The target is a helix-turn-helix transcriptional regulator from Bacillaceae.

Target sequence: MVHYEPSSFHLIREIKRMMTEKEYYFLLRRKKKITHIEIAKHIGCSQSLISRYERGNSDMSKIKIEKYRSYIDQK

Starting nanobody, numbered sequentially along the chain: DVQLQESGGGLVQAGGSLRLSCAASGSILSLDVVGWWRQAPGKEREFVARIFRSRAIMLADSVKGRFTISIDSAENTLALQMNRLKPEDTAVYYCFAIYHRYYWGQGTQVTVSS

Folding the sequences together gives this model.
Amino acid sequence: MVHYEPSSFHLIREIKRMMTEKEYYFLLRRKKKITHIEIAKHIGCSQSLISRYERGNSDMSKIKIEKYRSYIDQK
Amino acid sequence: DVQLQESGGGLVQAGGSLRLSCAASGSILSLDVVGWWRQAPGKEREFVARIFRSRAIMLADSVKGRFTISIDSAENTLALQMNRLKPEDTAVYYCFAIYHRYYWGQGTQVTVSS
Repeated sequence: MVHYEPSSFHLIREIKRMMTEKEYYFLLRRKKKITHIEIAKHIGCSQSLISRYERGNSDMSKIKIEKYRSYIDQK
Repeated sequence: DVQLQESGGGLVQAGGSLRLSCAASGSILSLDVVGWWRQAPGKEREFVARIFRSRAIMLADSVKGRFTISIDSAENTLALQMNRLKPEDTAVYYCFAIYHRYYWGQGTQVTVSS
């Protein structure tokens, strides 16, 4: 079995299409190895809020979601 | 690293059924995504079905109502039940997983004859 990172436009596009935006950012955060502690510090909230948000057990304000996504994108 | 091994491919007549299985080297429930892709001769690899965090299922439109994806936690396997198979389902079927990176199996051939 071989490690494989997607390298073609088609594969990357198809991977994104099989996910909701929330799922995509969860996976991107984990790929970039960004911890709940790190991102909670950036946003100014508890790490448990980030964890509950990602599990669907709590929501976050629109502003917090924007900061969460922006932090993951730029890292 | 995650190692994936498919089984259950074969030749089946149109209208028939097959069940694919995928064994994973670690706990399948700990993976972020597990799923199936397929590649027909001369075509790009295409998404079939996946389970996100052991709970959220998504299927490609072309297989909805015919294919079912599931995890057997006791056997530590991912399954794809394929019913009402059509010749256009003929492809190599790949198990895939996401856990920090993307992982692919070697593939299993499914051939649907008319």

All structures and binding effects described here were predicted computationally, not measured.

## Step 1: Val33 to Leu, Tyr103 to Leu

Changing the binder's Val33 to Leu and Tyr103 to Leu made predicted binding stronger than in the starting design. In CDR1, Val33 had rested against the target's Leu27, whereas the longer leucine reached Met18. The binder's Arg50 also gained packing against Met18, and its Phe96 against the target's Ile15.

Position 103, in CDR3, had no lasting contact before or after. A better hydrophobic fit around Met18 is a plausible explanation, but neither mutation was tested alone. Both were kept, and this design became the current lead.

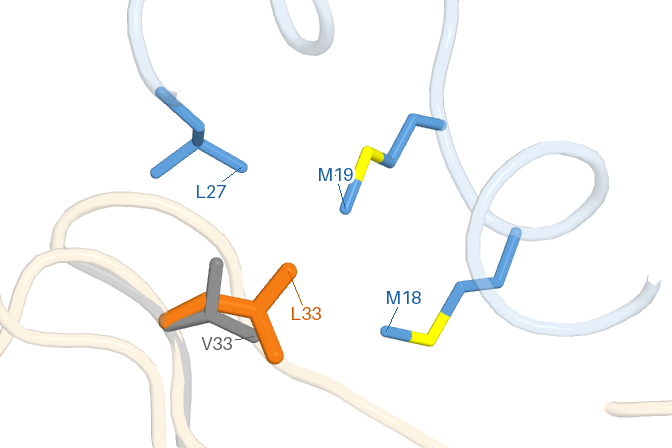
Val33 to Leu, with the old side chain in gray, the new one in orange, and the target's Met18, Met19 and Leu27 in blue. Dashes in these pictures mark polar contacts in a single prediction; the text follows the consensus of the predictions, so the two can differ.

## Step 2: Leu33 to Asn, Phe52 to Trp

With Leu33 to Asn and Phe52 to Trp, the design scored below the current lead. In CDR2, tryptophan covered the same target residues as phenylalanine: Glu23, Phe26 and Leu27. The polar Asn33, however, let go of the target's Met18, and the binder's Arg50 stopped packing there too.

The binder's Asp32 lost its packing against Phe26 and Arg30, while its Arg53 came close to the like charge of Arg30. These changes apparently outweighed a new contact between Tyr102 and the target's Ile12. Neither mutation was kept.

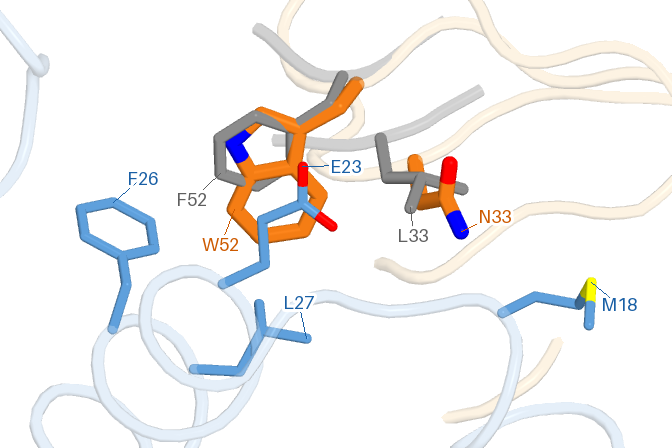
Phe52 to Trp and Leu33 to Asn, beside the target's Met18, Glu23, Phe26 and Leu27.

## Step 3: Tyr99 to Gln

The modelled interaction got weaker with Tyr99 to Gln, so tyrosine stayed. This CDR3 residue had only grazed the target's Arg30, and glutamine found no consistent partner. Elsewhere, the binder's Arg53 lost its hydrogen bond to the backbone of the target's Glu54. The ring may therefore matter indirectly, perhaps by supporting the shape of the binding loops.

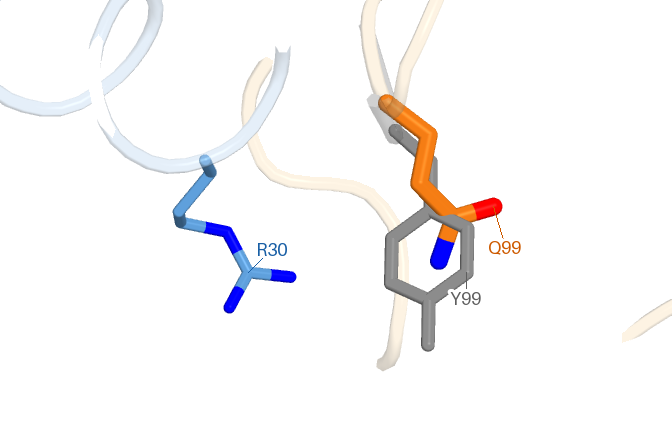
Tyr99 to Gln, shown with the target's Arg30.

## Step 4: Tyr99 to Phe

Tyr99 to Phe left predicted binding about the same, and the current lead was retained. Phenylalanine brushed the target's Arg30 just as tyrosine had. Read alongside the glutamine result, this suggests that the hydroxyl was dispensable and the aromatic ring was the useful part.

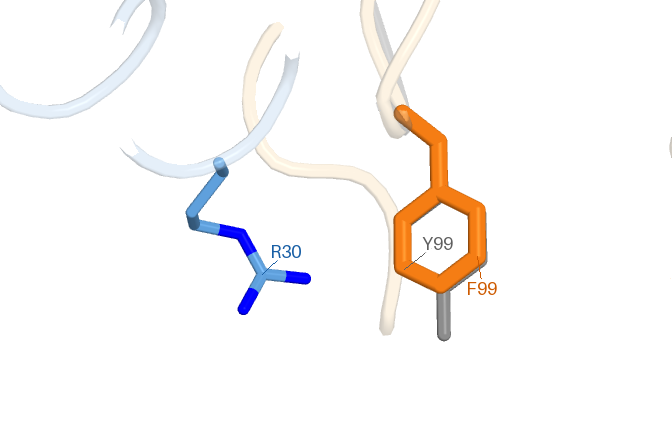
Tyr99 to Phe, shown with the target's Arg30.

## Step 5: Phe52 to Arg

Predicted binding was far weaker after Phe52 to Arg, which was discarded. Phenylalanine had lain across Glu23, Phe26 and Leu27 on a target helix. The variant could not be placed reliably on the target, so its contacts are unknown. Although arginine might seem a natural partner for Glu23, the binder's Arg50 already formed that salt bridge, and another charge was probably a poor substitute for a ring against Phe26 and Leu27.

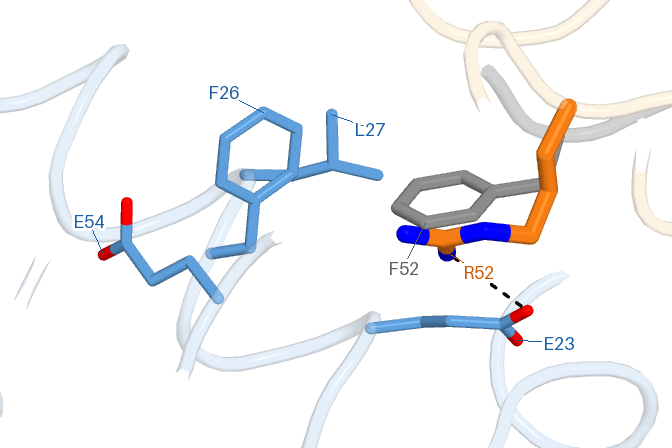
Phe52 to Arg, with the target's Glu23, Phe26, Leu27 and Glu54.

## Step 6: Ala56 to Ile

Ala56 to Ile scored above the current lead and was carried forward, joining Leu33 and Leu103. Both the old and new side chains at this CDR2 position only skimmed the target's Glu23. The contact gained was elsewhere, between the framework's Arg45 and the target's Leu11. A beta-branched residue might steady the local backbone, but the contacts at position 56 do not explain the gain.

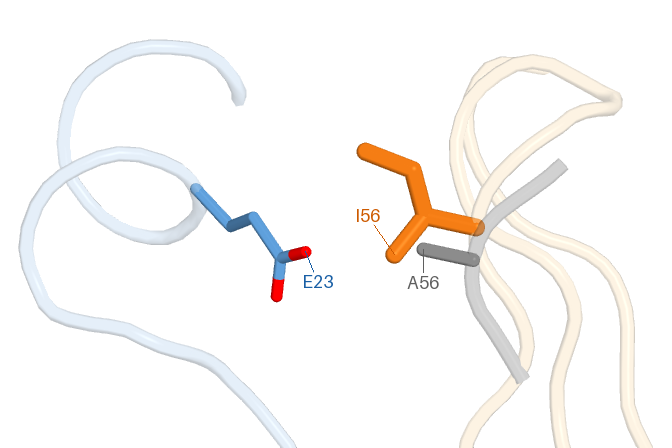
Ala56 to Ile, next to the target's Glu23.

## Step 7: Phe52 to Met, Ile98 to Gly

Pairing Phe52 to Met with Ile98 to Gly made the modelled interaction much weaker, and both were dropped. Phe52 and the CDR3 residue Ile98 had each pressed against the target's Leu27, with Phe52 also covering Glu23 and Phe26. No dependable binding arrangement emerged for the variant. Trading a rigid ring for a flexible chain while removing another side chain probably stripped hydrophobic cover from Leu27, though each mutation's share is unknown.

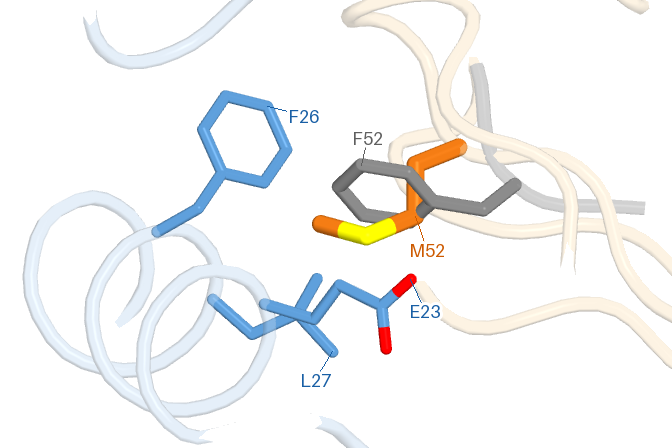
Phe52 to Met, with the target's Glu23, Phe26 and Leu27.

## Step 8: Arg53 to Tyr, His100 to Asp

The design carrying Arg53 to Tyr and His100 to Asp scored far below the current lead and was set aside. In CDR2, Arg53 had leaned on the target's Phe26 and hydrogen-bonded to the backbone of Glu54. Tyrosine kept Phe26 but exchanged the Glu54 bond for packing and a hydrogen bond with the target's Arg30.

In CDR3, His100 had packed against Arg30 and bonded to its backbone, whereas aspartate made only a glancing contact with the target's Lys31. Losing both backbone bonds plausibly cost more than tyrosine recovered, and placing an acid near basic residues produced no new salt bridge.

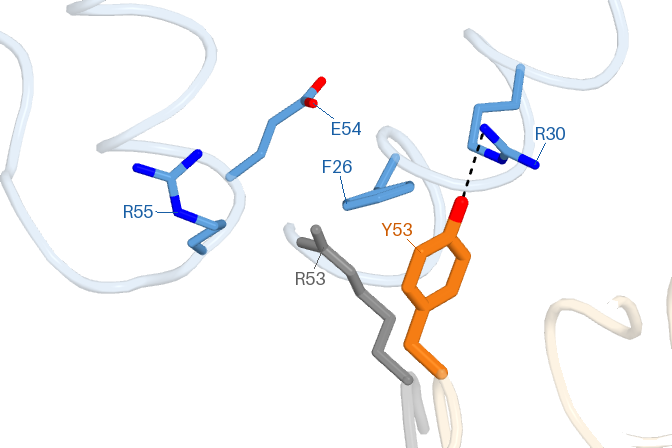
Arg53 to Tyr, among the target's Phe26, Arg30, Glu54 and Arg55.

## Step 9: Leu33 to Tyr

Leu33 to Tyr was expected to hurt binding, so leucine remained. Tyrosine settled against the target's Leu27 instead of Met18, and the binder's Arg50, Met58 and Phe96 all lost their packing against Met18 as well. The bulky ring seems to have disrupted the cluster around that methionine, where leucine had fitted comfortably.

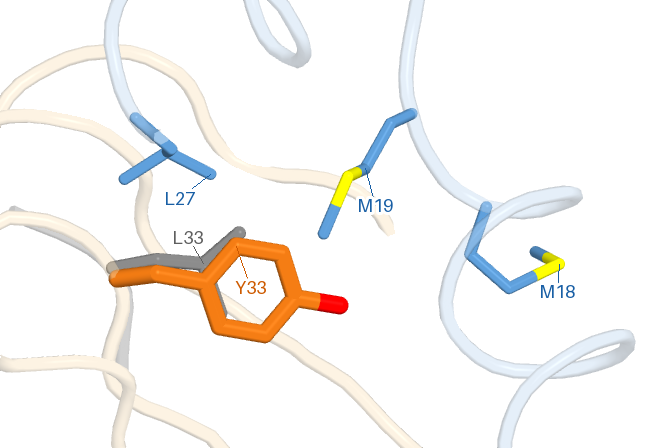
Leu33 to Tyr, with the target's Met18, Met19 and Leu27.

## Step 10: Arg53 to Phe

Changing Arg53 to Phe weakened predicted binding, and arginine stayed. Phenylalanine preserved the contact with the target's Phe26, but its side chain cannot donate a hydrogen bond, and the link to the Glu54 backbone disappeared. Since this mutation was made alone, it gives more direct support than step 8 to the idea that the bond was valuable.

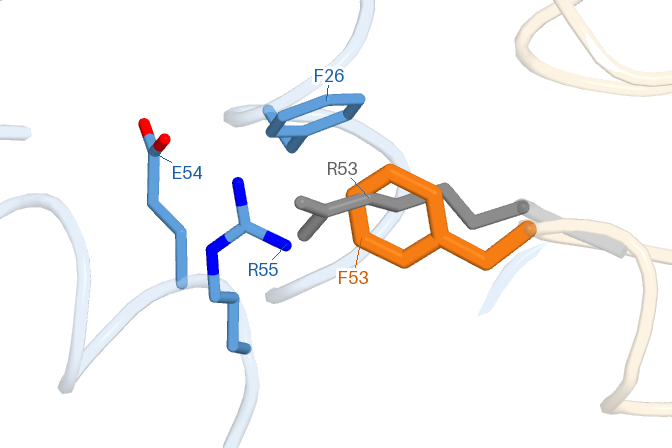
Arg53 to Phe, beside the target's Phe26, Glu54 and Arg55.

## Step 11: Ile56 to Leu, Ile98 to Phe

Together, Ile56 to Leu and Ile98 to Phe left the modelled interaction far weaker, and neither was adopted. Position 56 remained in marginal contact with the target's Glu23. Phe98 kept the target's Leu27 and extended to Lys31, while the binder's His100 picked up the target's Lys33.

In exchange, the binder lost packing from Asp32 to Arg30, and from Leu33 and Arg50 to Met18. The larger ring may have gained peripheral contacts at the expense of central ones, although an effect from Leu56 cannot be excluded.

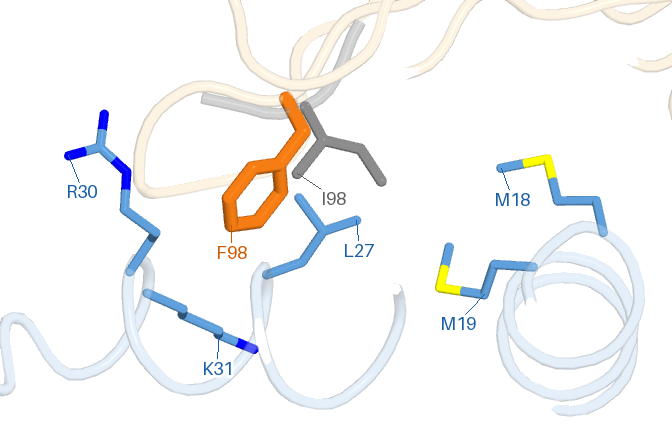
Ile98 to Phe, with the target's Met18, Met19, Leu27, Arg30 and Lys31.

## Step 12: Phe52 to Lys, Tyr102 to Ile

The combination of Phe52 to Lys and Tyr102 to Ile was expected to hurt binding severely and was not kept. In the current lead, Phe52 covered the target's Glu23, Phe26 and Leu27, and Tyr102 in CDR3 sat against its Ile15. The variant's placement was too uncertain to read contacts from. A charge at position 52 may have been unwelcome, as with arginine, but the loss of the Tyr102 ring could also have contributed.

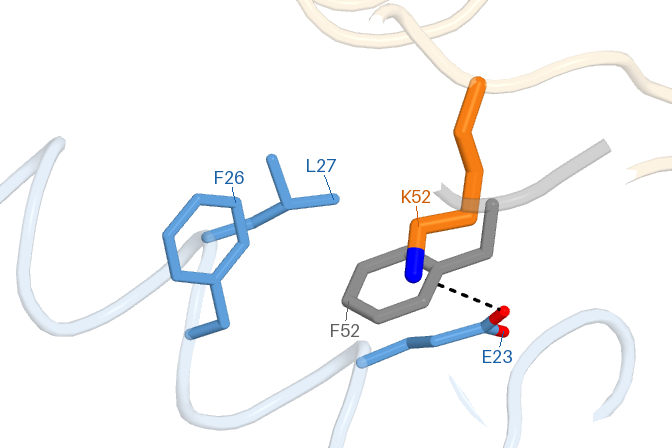
Phe52 to Lys, with the target's Glu23, Phe26 and Leu27.

## Step 13: Phe52 to Met, Ile56 to Phe

Phe52 to Met with Ile56 to Phe scored far below the current lead, which stayed in place. Methionine still reached the target's Glu23, Phe26 and Leu27, while Phe56 lost the faint contact isoleucine had made with Glu23. Such small differences do not explain so large a drop. Methionine may pack less snugly than a flat ring, or position 56 may not accommodate an aromatic residue.

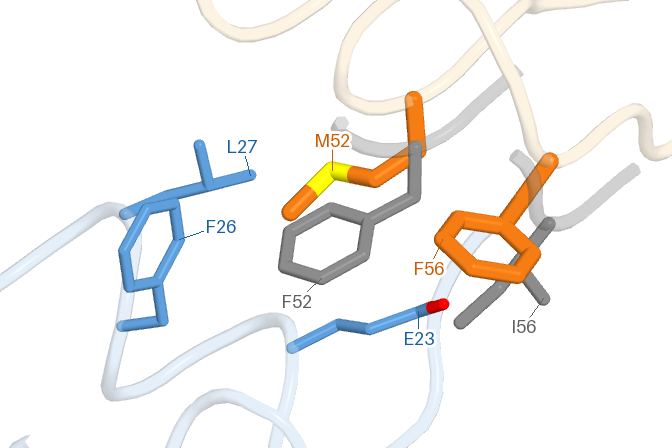
Phe52 to Met and Ile56 to Phe, with the target's Glu23, Phe26 and Leu27.

## Step 14: Leu33 to Glu, Tyr102 to Gly

Predicted binding became much weaker with Leu33 to Glu and Tyr102 to Gly, so both were discarded. The original side chains had contacted the target's Met18 and Ile15, respectively, and the variant gave no trustworthy complex. Introducing a carboxylate beside methionine and removing the ring from isoleucine would each be a poor match for this nonpolar surface, so either could have been responsible.

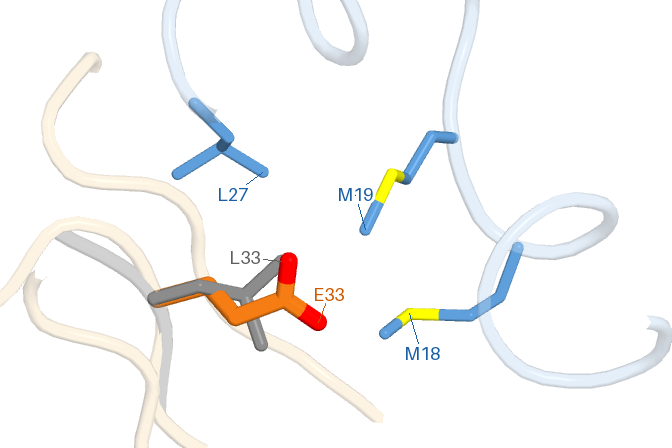
Leu33 to Glu, with the variant laid onto the earlier design's pose beside the target's Met18, Met19 and Leu27.

## Step 15: Asp32 to Leu

Asp32 to Leu made the modelled interaction much weaker, and aspartate was retained. This CDR1 residue had nestled against the target's Phe26, Leu27 and Arg30, forming a salt bridge with Arg30. Leucine still touched Leu27 and Arg30 but gave up Phe26 and the charge pairing.

The binder's His100 also lost both its packing and its backbone hydrogen bond with Arg30, and its Arg45 left the target's Leu11. Leu33 did gain a contact with the target's Met19. The salt bridge probably helped organize this side of the interface, which a neutral side chain of similar shape could not do.

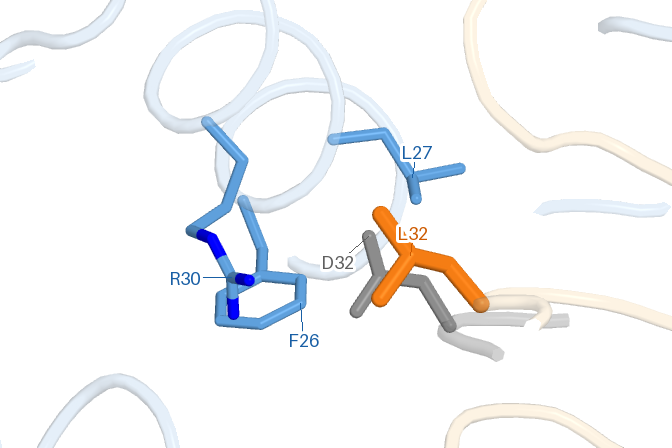
Asp32 to Leu, beside the target's Phe26, Leu27 and Arg30.

## Step 16: Leu33 to Arg

Leu33 to Arg scored far below the current lead and was not carried forward. Leucine had rested on the target's Met18, whereas the arginine variant had no reliably predicted position on the target. A long, charged side chain probably fitted poorly in this largely hydrophobic spot, consistent with the other polar or bulky replacements tried there.

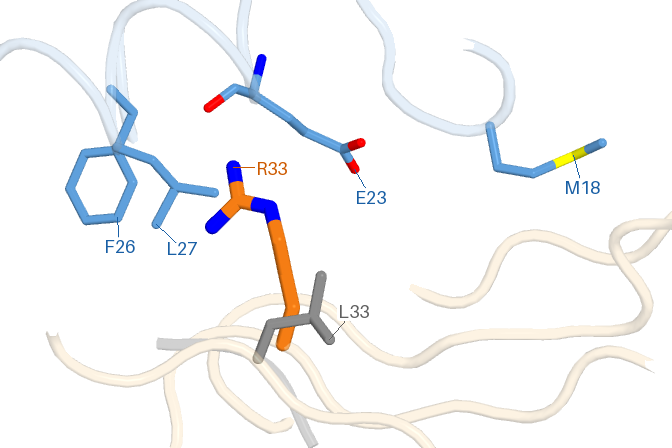
Leu33 to Arg, with the target's Met18, Glu23, Phe26 and Leu27.

## The best design and what the predictions favor

The best design came from step 6 and carried Val33 to Leu, Ala56 to Ile and Tyr103 to Leu. Its predicted binding was stronger than that of the starting nanobody, and its interface was modelled with confidence.

Final sequence: DVQLQESGGGLVQAGGSLRLSCAASGSILSLDLVGWWRQAPGKEREFVARIFRSRIIMLADSVKGRFTISIDSAENTLALQMNRLKPEDTAVYYCFAIYHRYLWGQGTQVTVSS

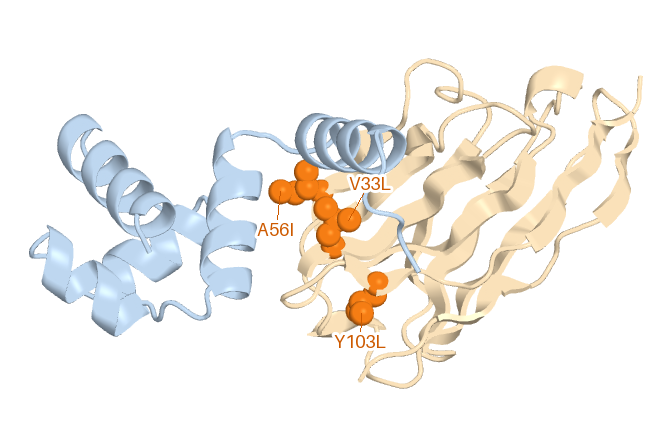
The whole final complex, with the target in pale blue, the binder in pale orange, and the side chains that differ from the start as orange spheres.

The predictions favor close hydrophobic packing around the target's Met18, with a medium-sized aliphatic residue such as leucine at binder position 33. The binder's Trp37, Phe47, Met58 and Phe96 also surrounded Met18, and Trp104 covered Leu11, though none of these was varied. On the target's Leu27, they favor the binder's Phe52 and Ile98, and on Ile15 its Tyr102, although positions 98 and 102 were changed only alongside other mutations. Away from the main contacts, they prefer isoleucine at 56 and an aromatic ring at 99.

They also favor keeping the binder's polar anchors: Asp32 paired with Arg30, Arg53 bonded to the Glu54 backbone and, less certainly, His100 bonded to the Arg30 backbone. The salt bridge from Arg50 to the target's Glu23 was present in both the starting and best designs but was never tested.

The changes to avoid, on these predictions, are charges at binder positions 33 or 52, extra bulk that disturbs the packing around Met18, and trading a salt bridge or backbone hydrogen bond for hydrophobic contact alone.